# Fitting a nanobody to a phage tail collar protein

The nanobody covered a helical patch of its target, a phage tail collar domain-containing protein, along with neighbouring loop residues and the aromatic C-terminal tail. All structures and binding outcomes described here were computed rather than measured.

Target sequence: MEDYIGVIEQWAGHRCPEYFMFCEGQTLSIKNHEALFSIIGTLYGGDGRENFKLPDLRPSNHDWGNGPRYMICINGLYPDFF

Starting nanobody: EVQLVESGGGLVQPGGSLRLSCAASGRTSGTISVGWFRQAPGKGRELVASIYTLSGNTYYPDSVEGRFTISRDNAKRMVYLQMNSLRAEDTAVYYCAAKALNPDGSYYIYWGQGTQVTVSS

Backbone model:
Amino acid sequence: MEDYIGVIEQWAGHRCPEYFMFCEGQTLSIKNHEALFSIIGTLYGGDGRENFKLPDLRPSNHDWGNGPRYMICINGLYPDFF
Amino acid sequence: EVQLVESGGGLVQPGGSLRLSCAASGRTSGTISVGWFRQAPGKGRELVASIYTLSGNTYYPDSVEGRFTISRDNAKRMVYLQMNSLRAEDTAVYYCAAKALNPDGSYYIYWGQGTQVTVSS
Repeated sequence: MEDYIGVIEQWAGHRCPEYFMFCEGQTLSIKNHEALFSIIGTLYGGDGRENFKLPDLRPSNHDWGNGPRYMICINGLYPDFF
Repeated sequence: EVQLVESGGGLVQPGGSLRLSCAASGRTSGTISVGWFRQAPGKGRELVASIYTLSGNTYYPDSVEGRFTISRDNAKRMVYLQMNSLRAEDTAVYYCAAKALNPDGSYYIYWGQGTQVTVSS
């Protein structure tokens, strides 16, 4: 079962699953993540020419920082709209 | 398979304007962006405008920024390029292009046949 690119899920494990990244405000290259950029653009930051940002959804103080983490699908199904 | 048909090219004087149109038909599965490239005689193709399918973010190289504007009408499956303040160096064949994401994560580009833009007095 593949997920849609851009879907955000909570994950209880320590290691991020394949095709996901934890949502920690990372700056990503558009060249290397074009499909994700075509979906979220610069909604969470970035220059929109070479880079963009993921949302930062890290828990700030949940159980001394041990709560589940959010992850975003970076490779998967793409919505078929044109 | 996507089919792209450009129109709106022609002869124009320096400082003039043209609007190019691109009609898309067929299966547009996985299209992440659409855009315009141009190719002058003896030169390679260069990107002059693109728009990303869902986010709507646009890109222009420095050579055309402020003069060219890409837009689209998704209901009509049309992409437009408004070209203002045209210069002799804008003379080229202009191609509409659509970039599609393949299942293996690679990309494929569909090309139109091109439309000639000539800027000359």

Numbering ran sequentially along each chain, without an antibody scheme. The binder's three recognition loops are called CDR1, CDR2 and CDR3. Each round mutated the parent sequence, meaning the best design up to that point.

## Round 1: G to D at position 30, Y to S at position 52

The backbone of binder G30 hydrogen-bonded to target D80, while binder Y52 hydrogen-bonded to target E34 and lay against F37 and S38. As long as these mutations were included, the binder was predicted to fall far short of the parent sequence. No reliable pose emerged. Losing either the aromatic ring or glycine's backbone freedom may have been responsible.

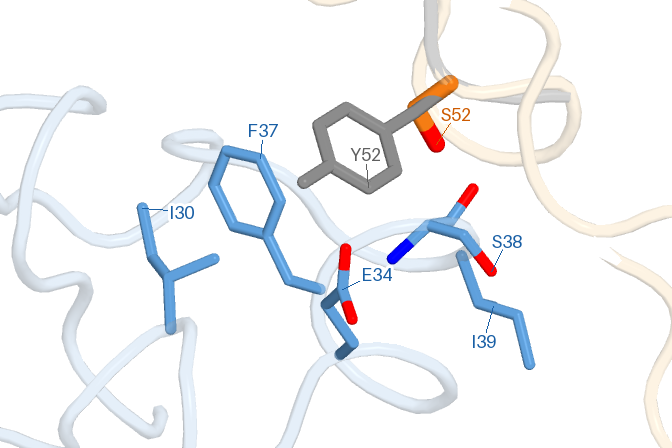
Y to S at position 52, overlaid on the parent pose near target E34, F37 and S38, with the old side chain gray, the new one orange and target residues blue. In every panel, a dashed line is a polar contact in that particular model; the text follows the consensus of the predictions, so the two can differ.

## Round 2: I to A at position 32, L to G at position 54

Binder I32 rested on target E34, A35 and Y78. Binder L54 touched target I39, Y78 and P79 and shared a backbone hydrogen bond with S38. For this variant, predicted binding strength shrank. A32 kept only target Y78, and G54 merely grazed the surface, suggesting that the smaller residues left hydrophobic space unfilled.

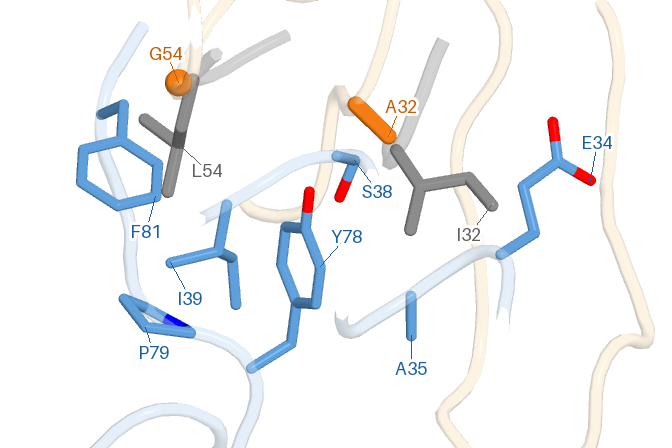
I to A at position 32 and L to G at position 54, near target A35, I39 and Y78.

## Round 3: T to S at position 28, T to I at position 31

In CDR1, T28 leaned on target F82, and T31 brushed target Y78 and F82. Against the parent sequence, the pair was predicted to give a better binder, and it was carried forward. S28 still met target F82, while I31 only skimmed target Y78 and D80. These contacts did not explain the gain.

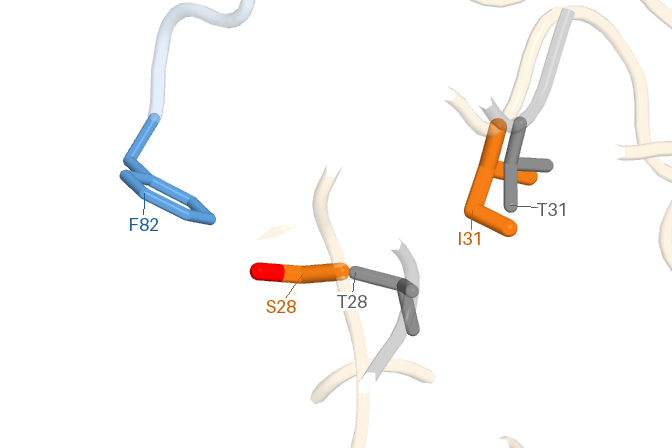
T to S at position 28 and T to I at position 31, beside target F82.

## Round 4: S to D at position 29, Y to R at position 52

Binder S29 grazed target D80, and binder Y52 covered target E34, F37 and S38, hydrogen-bonding to E34. As a result of these mutations, much predicted affinity was lost. The binder could not be placed confidently. Arginine may have replaced the ring poorly despite the nearby glutamate, or D29 may have repelled target D80.

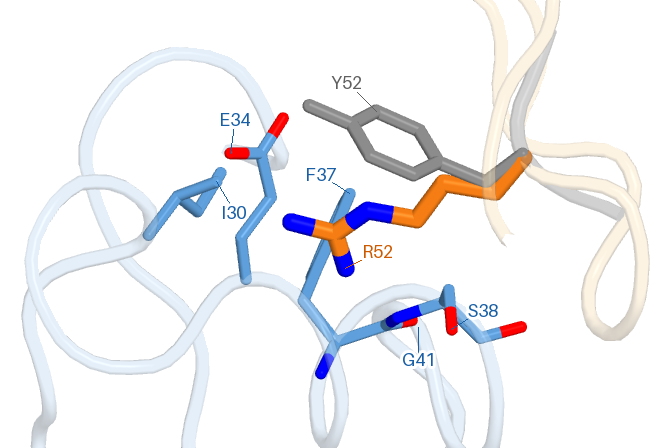
Y to R at position 52, overlaid on the parent pose near target E34 and F37.

## Round 5: Y to E at position 52, L to F at position 54

Binder Y52 bonded to target E34 on the helix, while binder L54 nestled among target I39, Y78, P79 and F81. With both mutations included, the binder was expected to underperform the parent sequence. E52 kept target F37 and S38 but lost E34, plausibly through charge repulsion. F54 no longer packed against target Y78 or F81, so either mutation could have contributed.

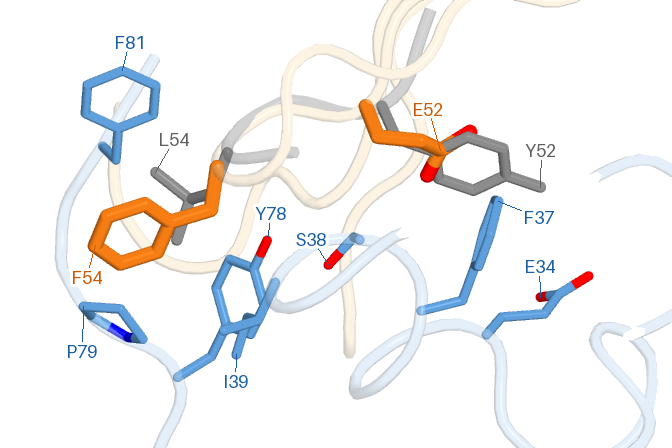
Y to E at position 52 and L to F at position 54, near target E34, I39 and Y78.

## Round 6: I to K at position 32, N to L at position 57, Y to W at position 59

Binder I32 contacted target E34, A35 and Y78. Binder N57 touched target F37 and hydrogen-bonded to T42, and binder Y59 met target R49. For the triple variant, modelled binding strength shrank sharply. Without a dependable pose, a charge at the packed position 32 and a lost bond at 57 remained only possible causes.

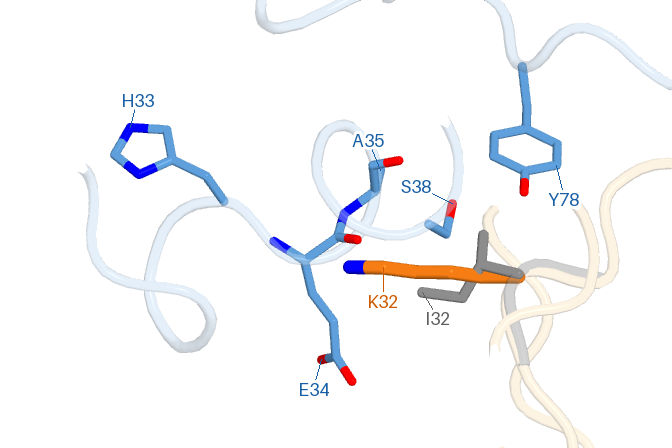
I to K at position 32, overlaid on the parent pose near target E34, A35 and Y78.

## Round 7: S to H at position 29, G to V at position 30, S to F at position 55

Binder S29 brushed target D80, to which the binder's G30 backbone bonded. Binder S55 hydrogen-bonded to the target backbone at F37 and S38. Against the parent sequence, these mutations were predicted to leave a far poorer binder. No convincing pose was found, perhaps because larger side chains crowded these close backbone approaches.

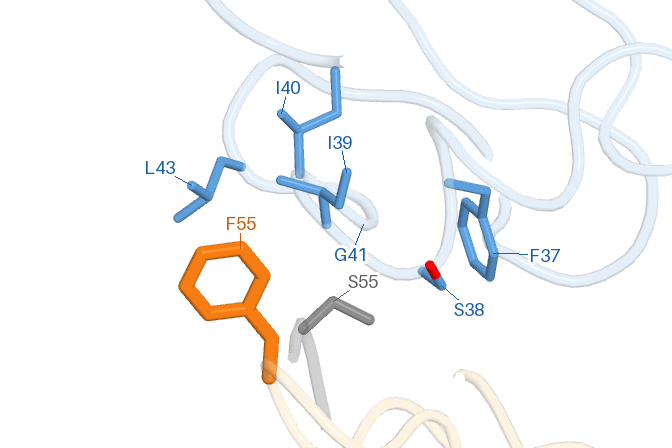
S to F at position 55, overlaid on the parent pose near target F37, S38 and I39.

## Round 8: I to R at position 32, L to M at position 54, S to Q at position 55

Binder I32 and L54 both touched target Y78 and the helix, whose backbone was bonded to binder S55. As a result of the three mutations, computed affinity fell steeply. The pose was again uncertain. Long, flexible side chains may have fitted badly where compact ones had sat.

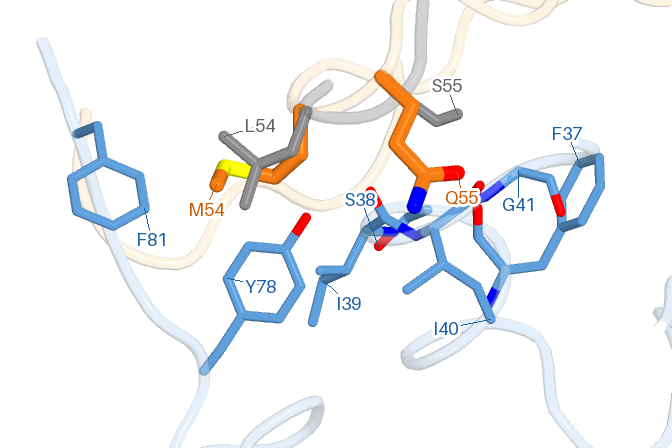
L to M at position 54 and S to Q at position 55, overlaid on the parent pose near target S38, I39 and Y78.

## Round 9: S to A at position 55, Y to V at position 59

Binder S55 bonded to the backbone of target F37 and S38, and binder Y59 rested on target R49. As long as both mutations were included, the binder was predicted to outbind the parent sequence, so they were kept. A55 retained the backbone bond to target S38, showing that the hydroxyl was dispensable. V59 just reached target G48, and binder E65 gained a salt bridge to target R49, possibly using room vacated by tyrosine.

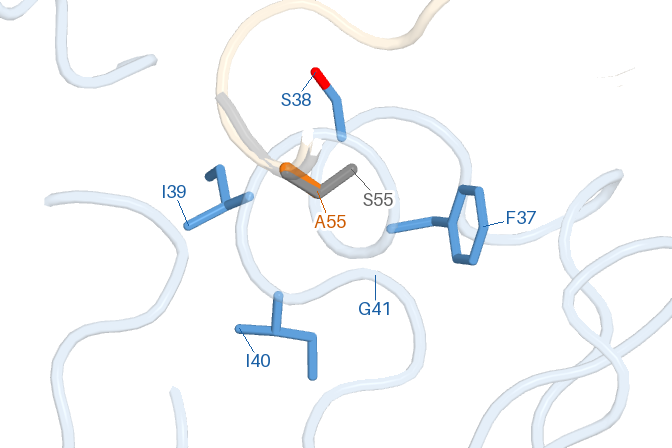
S to A at position 55, beside target F37, S38 and I39.

## Round 10: T to M at position 53, Y to S at position 107

The backbone of binder T53 hydrogen-bonded to target S38, and binder Y107 bonded to the backbone of target A35. For this variant, predicted binding strength dropped greatly. M53 reached target F81 and F82, but S107 made no lasting contact, and CDR1 lost backbone bonds to target D80 and S38. Those losses may have outweighed the new packing.

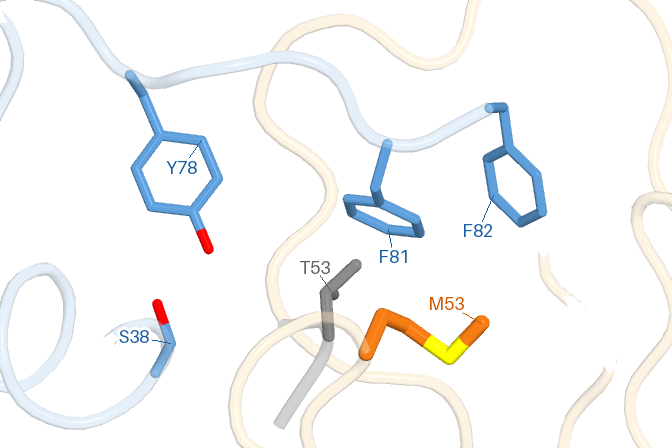
T to M at position 53, near target S38, F81 and F82.

## Round 11: S to Y at position 29, L to F at position 54, K to R at position 99

Binder S29 skimmed target D80, binder L54 lay between target I39 and the tail, and binder K99 formed a salt bridge with target E34. Against the parent sequence, the predicted result was a much poorer binder. The new residues kept their predecessors' contacts, but binder G30, I32 and Y52 lost hydrogen bonds, suggesting that added bulk displaced them.

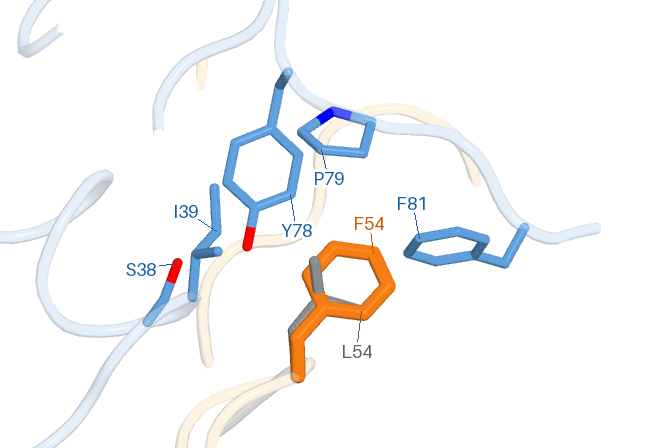
L to F at position 54, among target I39, Y78, P79 and F81.

## Round 12: A to S at position 55, N to Y at position 57, L to N at position 101

Binder A55 bonded to target S38, binder N57 engaged target F37 and T42, and binder L101 lightly touched target I5, A35, G76 and Y78. These mutations resulted in a large loss of predicted affinity. S55 added a bond to target S38, Y57 traded target T42 for G48, and N101 stayed marginal. Binder I32 and T53 lost their backbone bonds to target S38, which suggested a shifted fit on the helix.

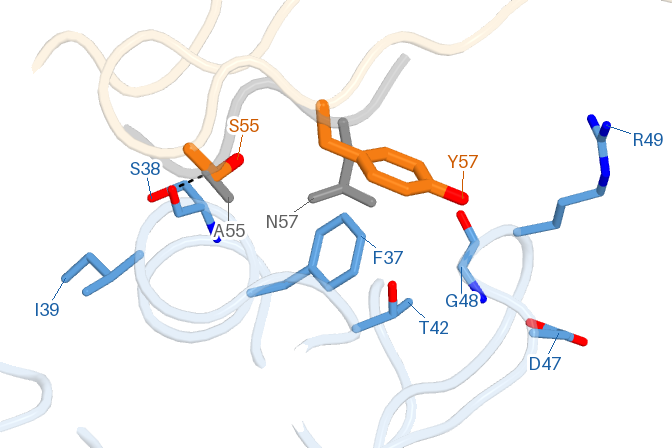
A to S at position 55 and N to Y at position 57, near target F37, S38, T42 and G48.

## Round 13: I to L at position 31, L to P at position 54

Binder I31 grazed target Y78 and D80, while binder L54 combined hydrophobic packing with a backbone bond to target S38. With this pair included, the binder was expected to trail the parent sequence badly. L31 only brushed target Y78. P54 kept target I39 and F81 but lost Y78, P79 and the S38 bond, plausibly because proline restricts the backbone and lacks an amide hydrogen.

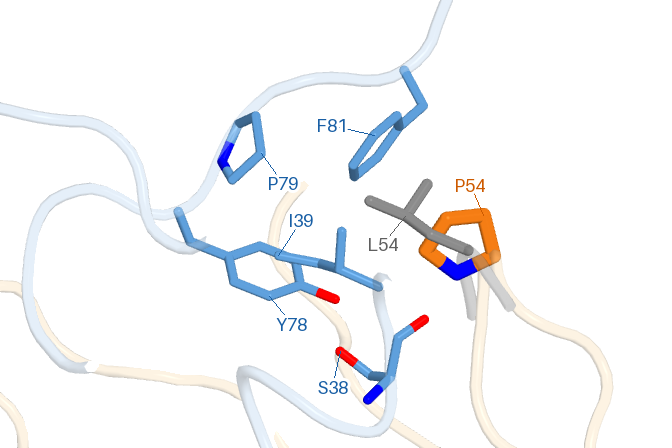
L to P at position 54, near target S38, I39 and F81.

## Round 14: T to M at position 53, N to T at position 102, Y to S at position 107

Binder T53 and Y107 bonded to target S38 and A35, respectively, while binder N102 had no stable contact. For this variant, predicted binding strength grew, and it became the parent sequence. M53 lay against target F81, and binder S28 gained packing with target F81 and F82 and a bond to the F81 backbone. Neither T102 nor S107 held the target steadily.

Only the mutation at 102 separated this design from round 10, so it made the difference in this combination. Its effect was presumably indirect, perhaps through the shape of CDR3.

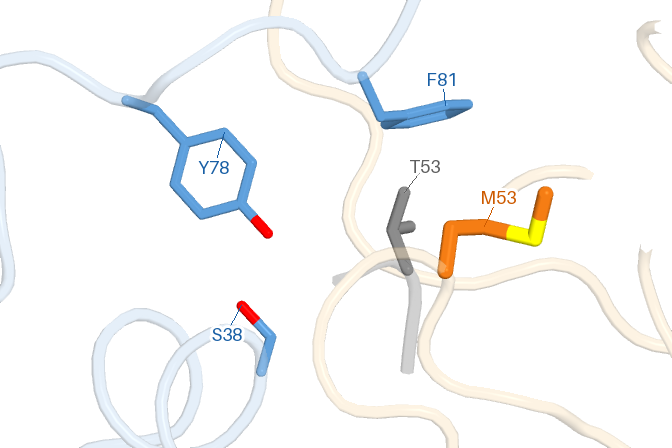
T to M at position 53, near target S38, Y78 and F81.

## Round 15: I to S at position 32, N to E at position 57

Binder I32 pressed against target E34, S38 and Y78, and binder N57 engaged target F37 and T42. Against the new parent sequence, the pair was predicted to leave a poorer binder. E57 added contact with target G41 and a second bond to T42, whereas S32 hardly reached the surface. Lost packing at 32 seemed the likelier cause.

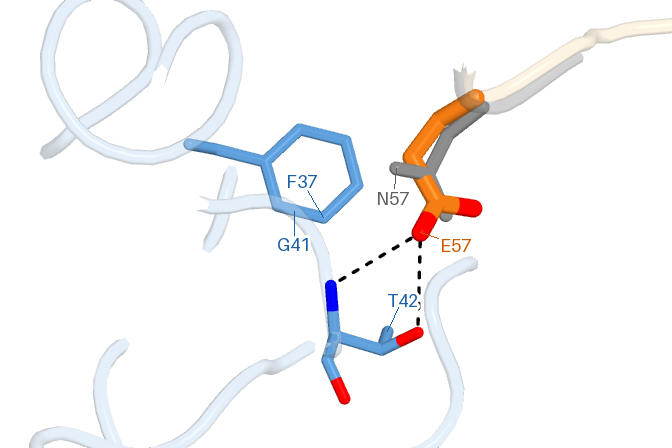
N to E at position 57, beside target F37, G41 and T42.

## Round 16: S to T at position 28, S to T at position 106

Binder S28 held target F81 and F82, and binder S106 hydrogen-bonded to target E34. As a result of the two mutations, predicted affinity was lost. T106 kept its bond and added packing, but T28 retained only target F82, and binder I31 also lost target F81. The extra methyl at 28 may have disturbed the fit around the tail.

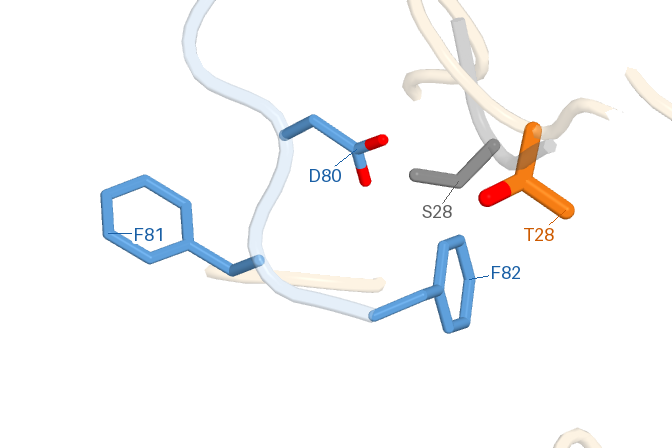
S to T at position 28, near target D80, F81 and F82.

## Round 17: S to F at position 28, G to I at position 30, S to N at position 106

Binder S28 bonded to the backbone of target F81, binder G30 brushed target Y78, and binder S106 bonded to target E34. As long as these mutations were included, modelled binding lagged far behind the parent sequence. N106 kept its bond, F28 touched only target F82, and I30 found no steady partner. Binder I31 and M53 lost target F81, suggesting that a bulkier CDR1 dislodged the tail.

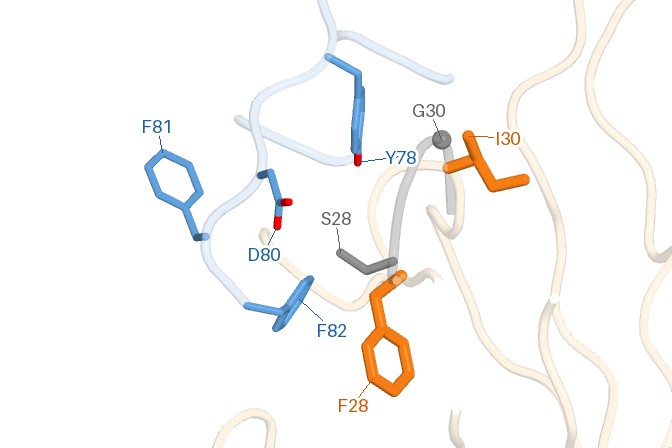
S to F at position 28 and G to I at position 30, near target Y78, F81 and F82.

## Round 18: I to V at position 32, S to P at position 106

Binder I32 spanned target E34, S38 and Y78, and binder S106 hydrogen-bonded to that same glutamate. For this variant, computed binding strength shrank. V32 no longer reached target E34, P106 touched it without bonding, and binder S28 lost its bond to target F81. A looser hold on the glutamate probably contributed.

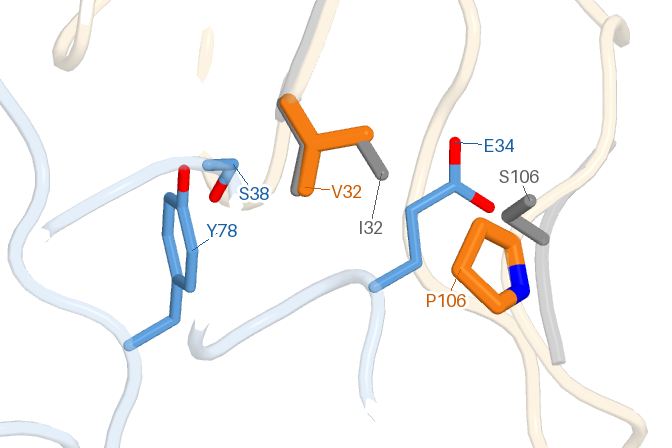
I to V at position 32 and S to P at position 106, near target E34, S38 and Y78.

## Round 19: Y to M at position 52, K to R at position 99

Target E34 received a hydrogen bond from binder Y52 and a salt bridge from binder K99. Against the parent sequence, these mutations were predicted to leave a far poorer binder. R99 preserved the salt bridge, while M52 kept target F37 and S38 but lost E34. The missing tyrosine hydroxyl was a plausible cause, although arginine had also appeared in the unfavorable round 11.

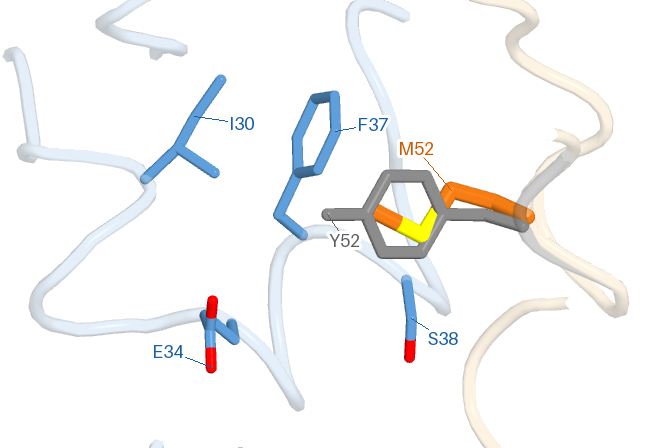
Y to M at position 52, near target E34, F37 and S38.

## The resulting design and what the target favors

The round 14 design was the best overall, with a confidently modelled interface and far better predicted binding than the start. It carried T to S at position 28, T to I at 31, T to M at 53, S to A at 55, Y to V at 59, N to T at 102 and Y to S at 107.

Final nanobody: EVQLVESGGGLVQPGGSLRLSCAASGRSSGIISVGWFRQAPGKGRELVASIYMLAGNTVYPDSVEGRFTISRDNAKRMVYLQMNSLRAEDTAVYYCAAKALTPDGSSYIYWGQGTQVTVSS

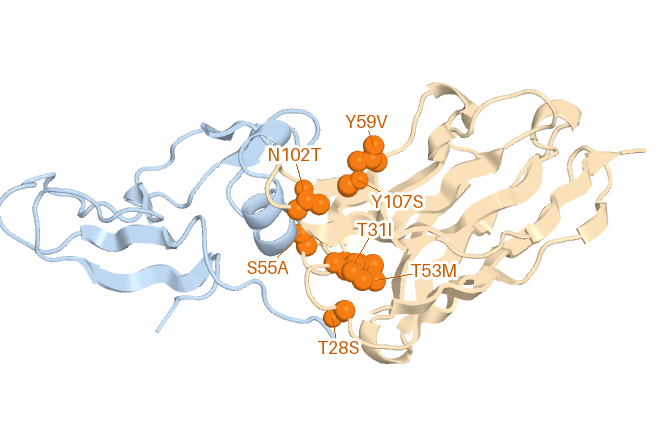
The whole final complex, with the target pale blue, the binder pale orange and side chains that differ from the start as orange spheres.

Because mutations came in groups, most preferences at single positions remained inferences. On the helix, the predictions favored surrounding target E34 with polar partners: binder Y52, K99 and S106. They favored medium-sized aliphatic side chains, binder I32 and L54, to bridge the helix and target Y78. A small residue at binder position 55 suited the close backbone bond to target S38, with binder N57 reaching target T42. At the tail, they favored a small hydrogen-bonding residue, binder S28, with hydrophobic binder I31 and M53 against target F81. M53 and S107 were favored only alongside T102.

The predictions argued against designs that replaced binder Y52 or L54, shortened I32 or gave it a charge, or added bulk at binder positions 28 to 30 or 55.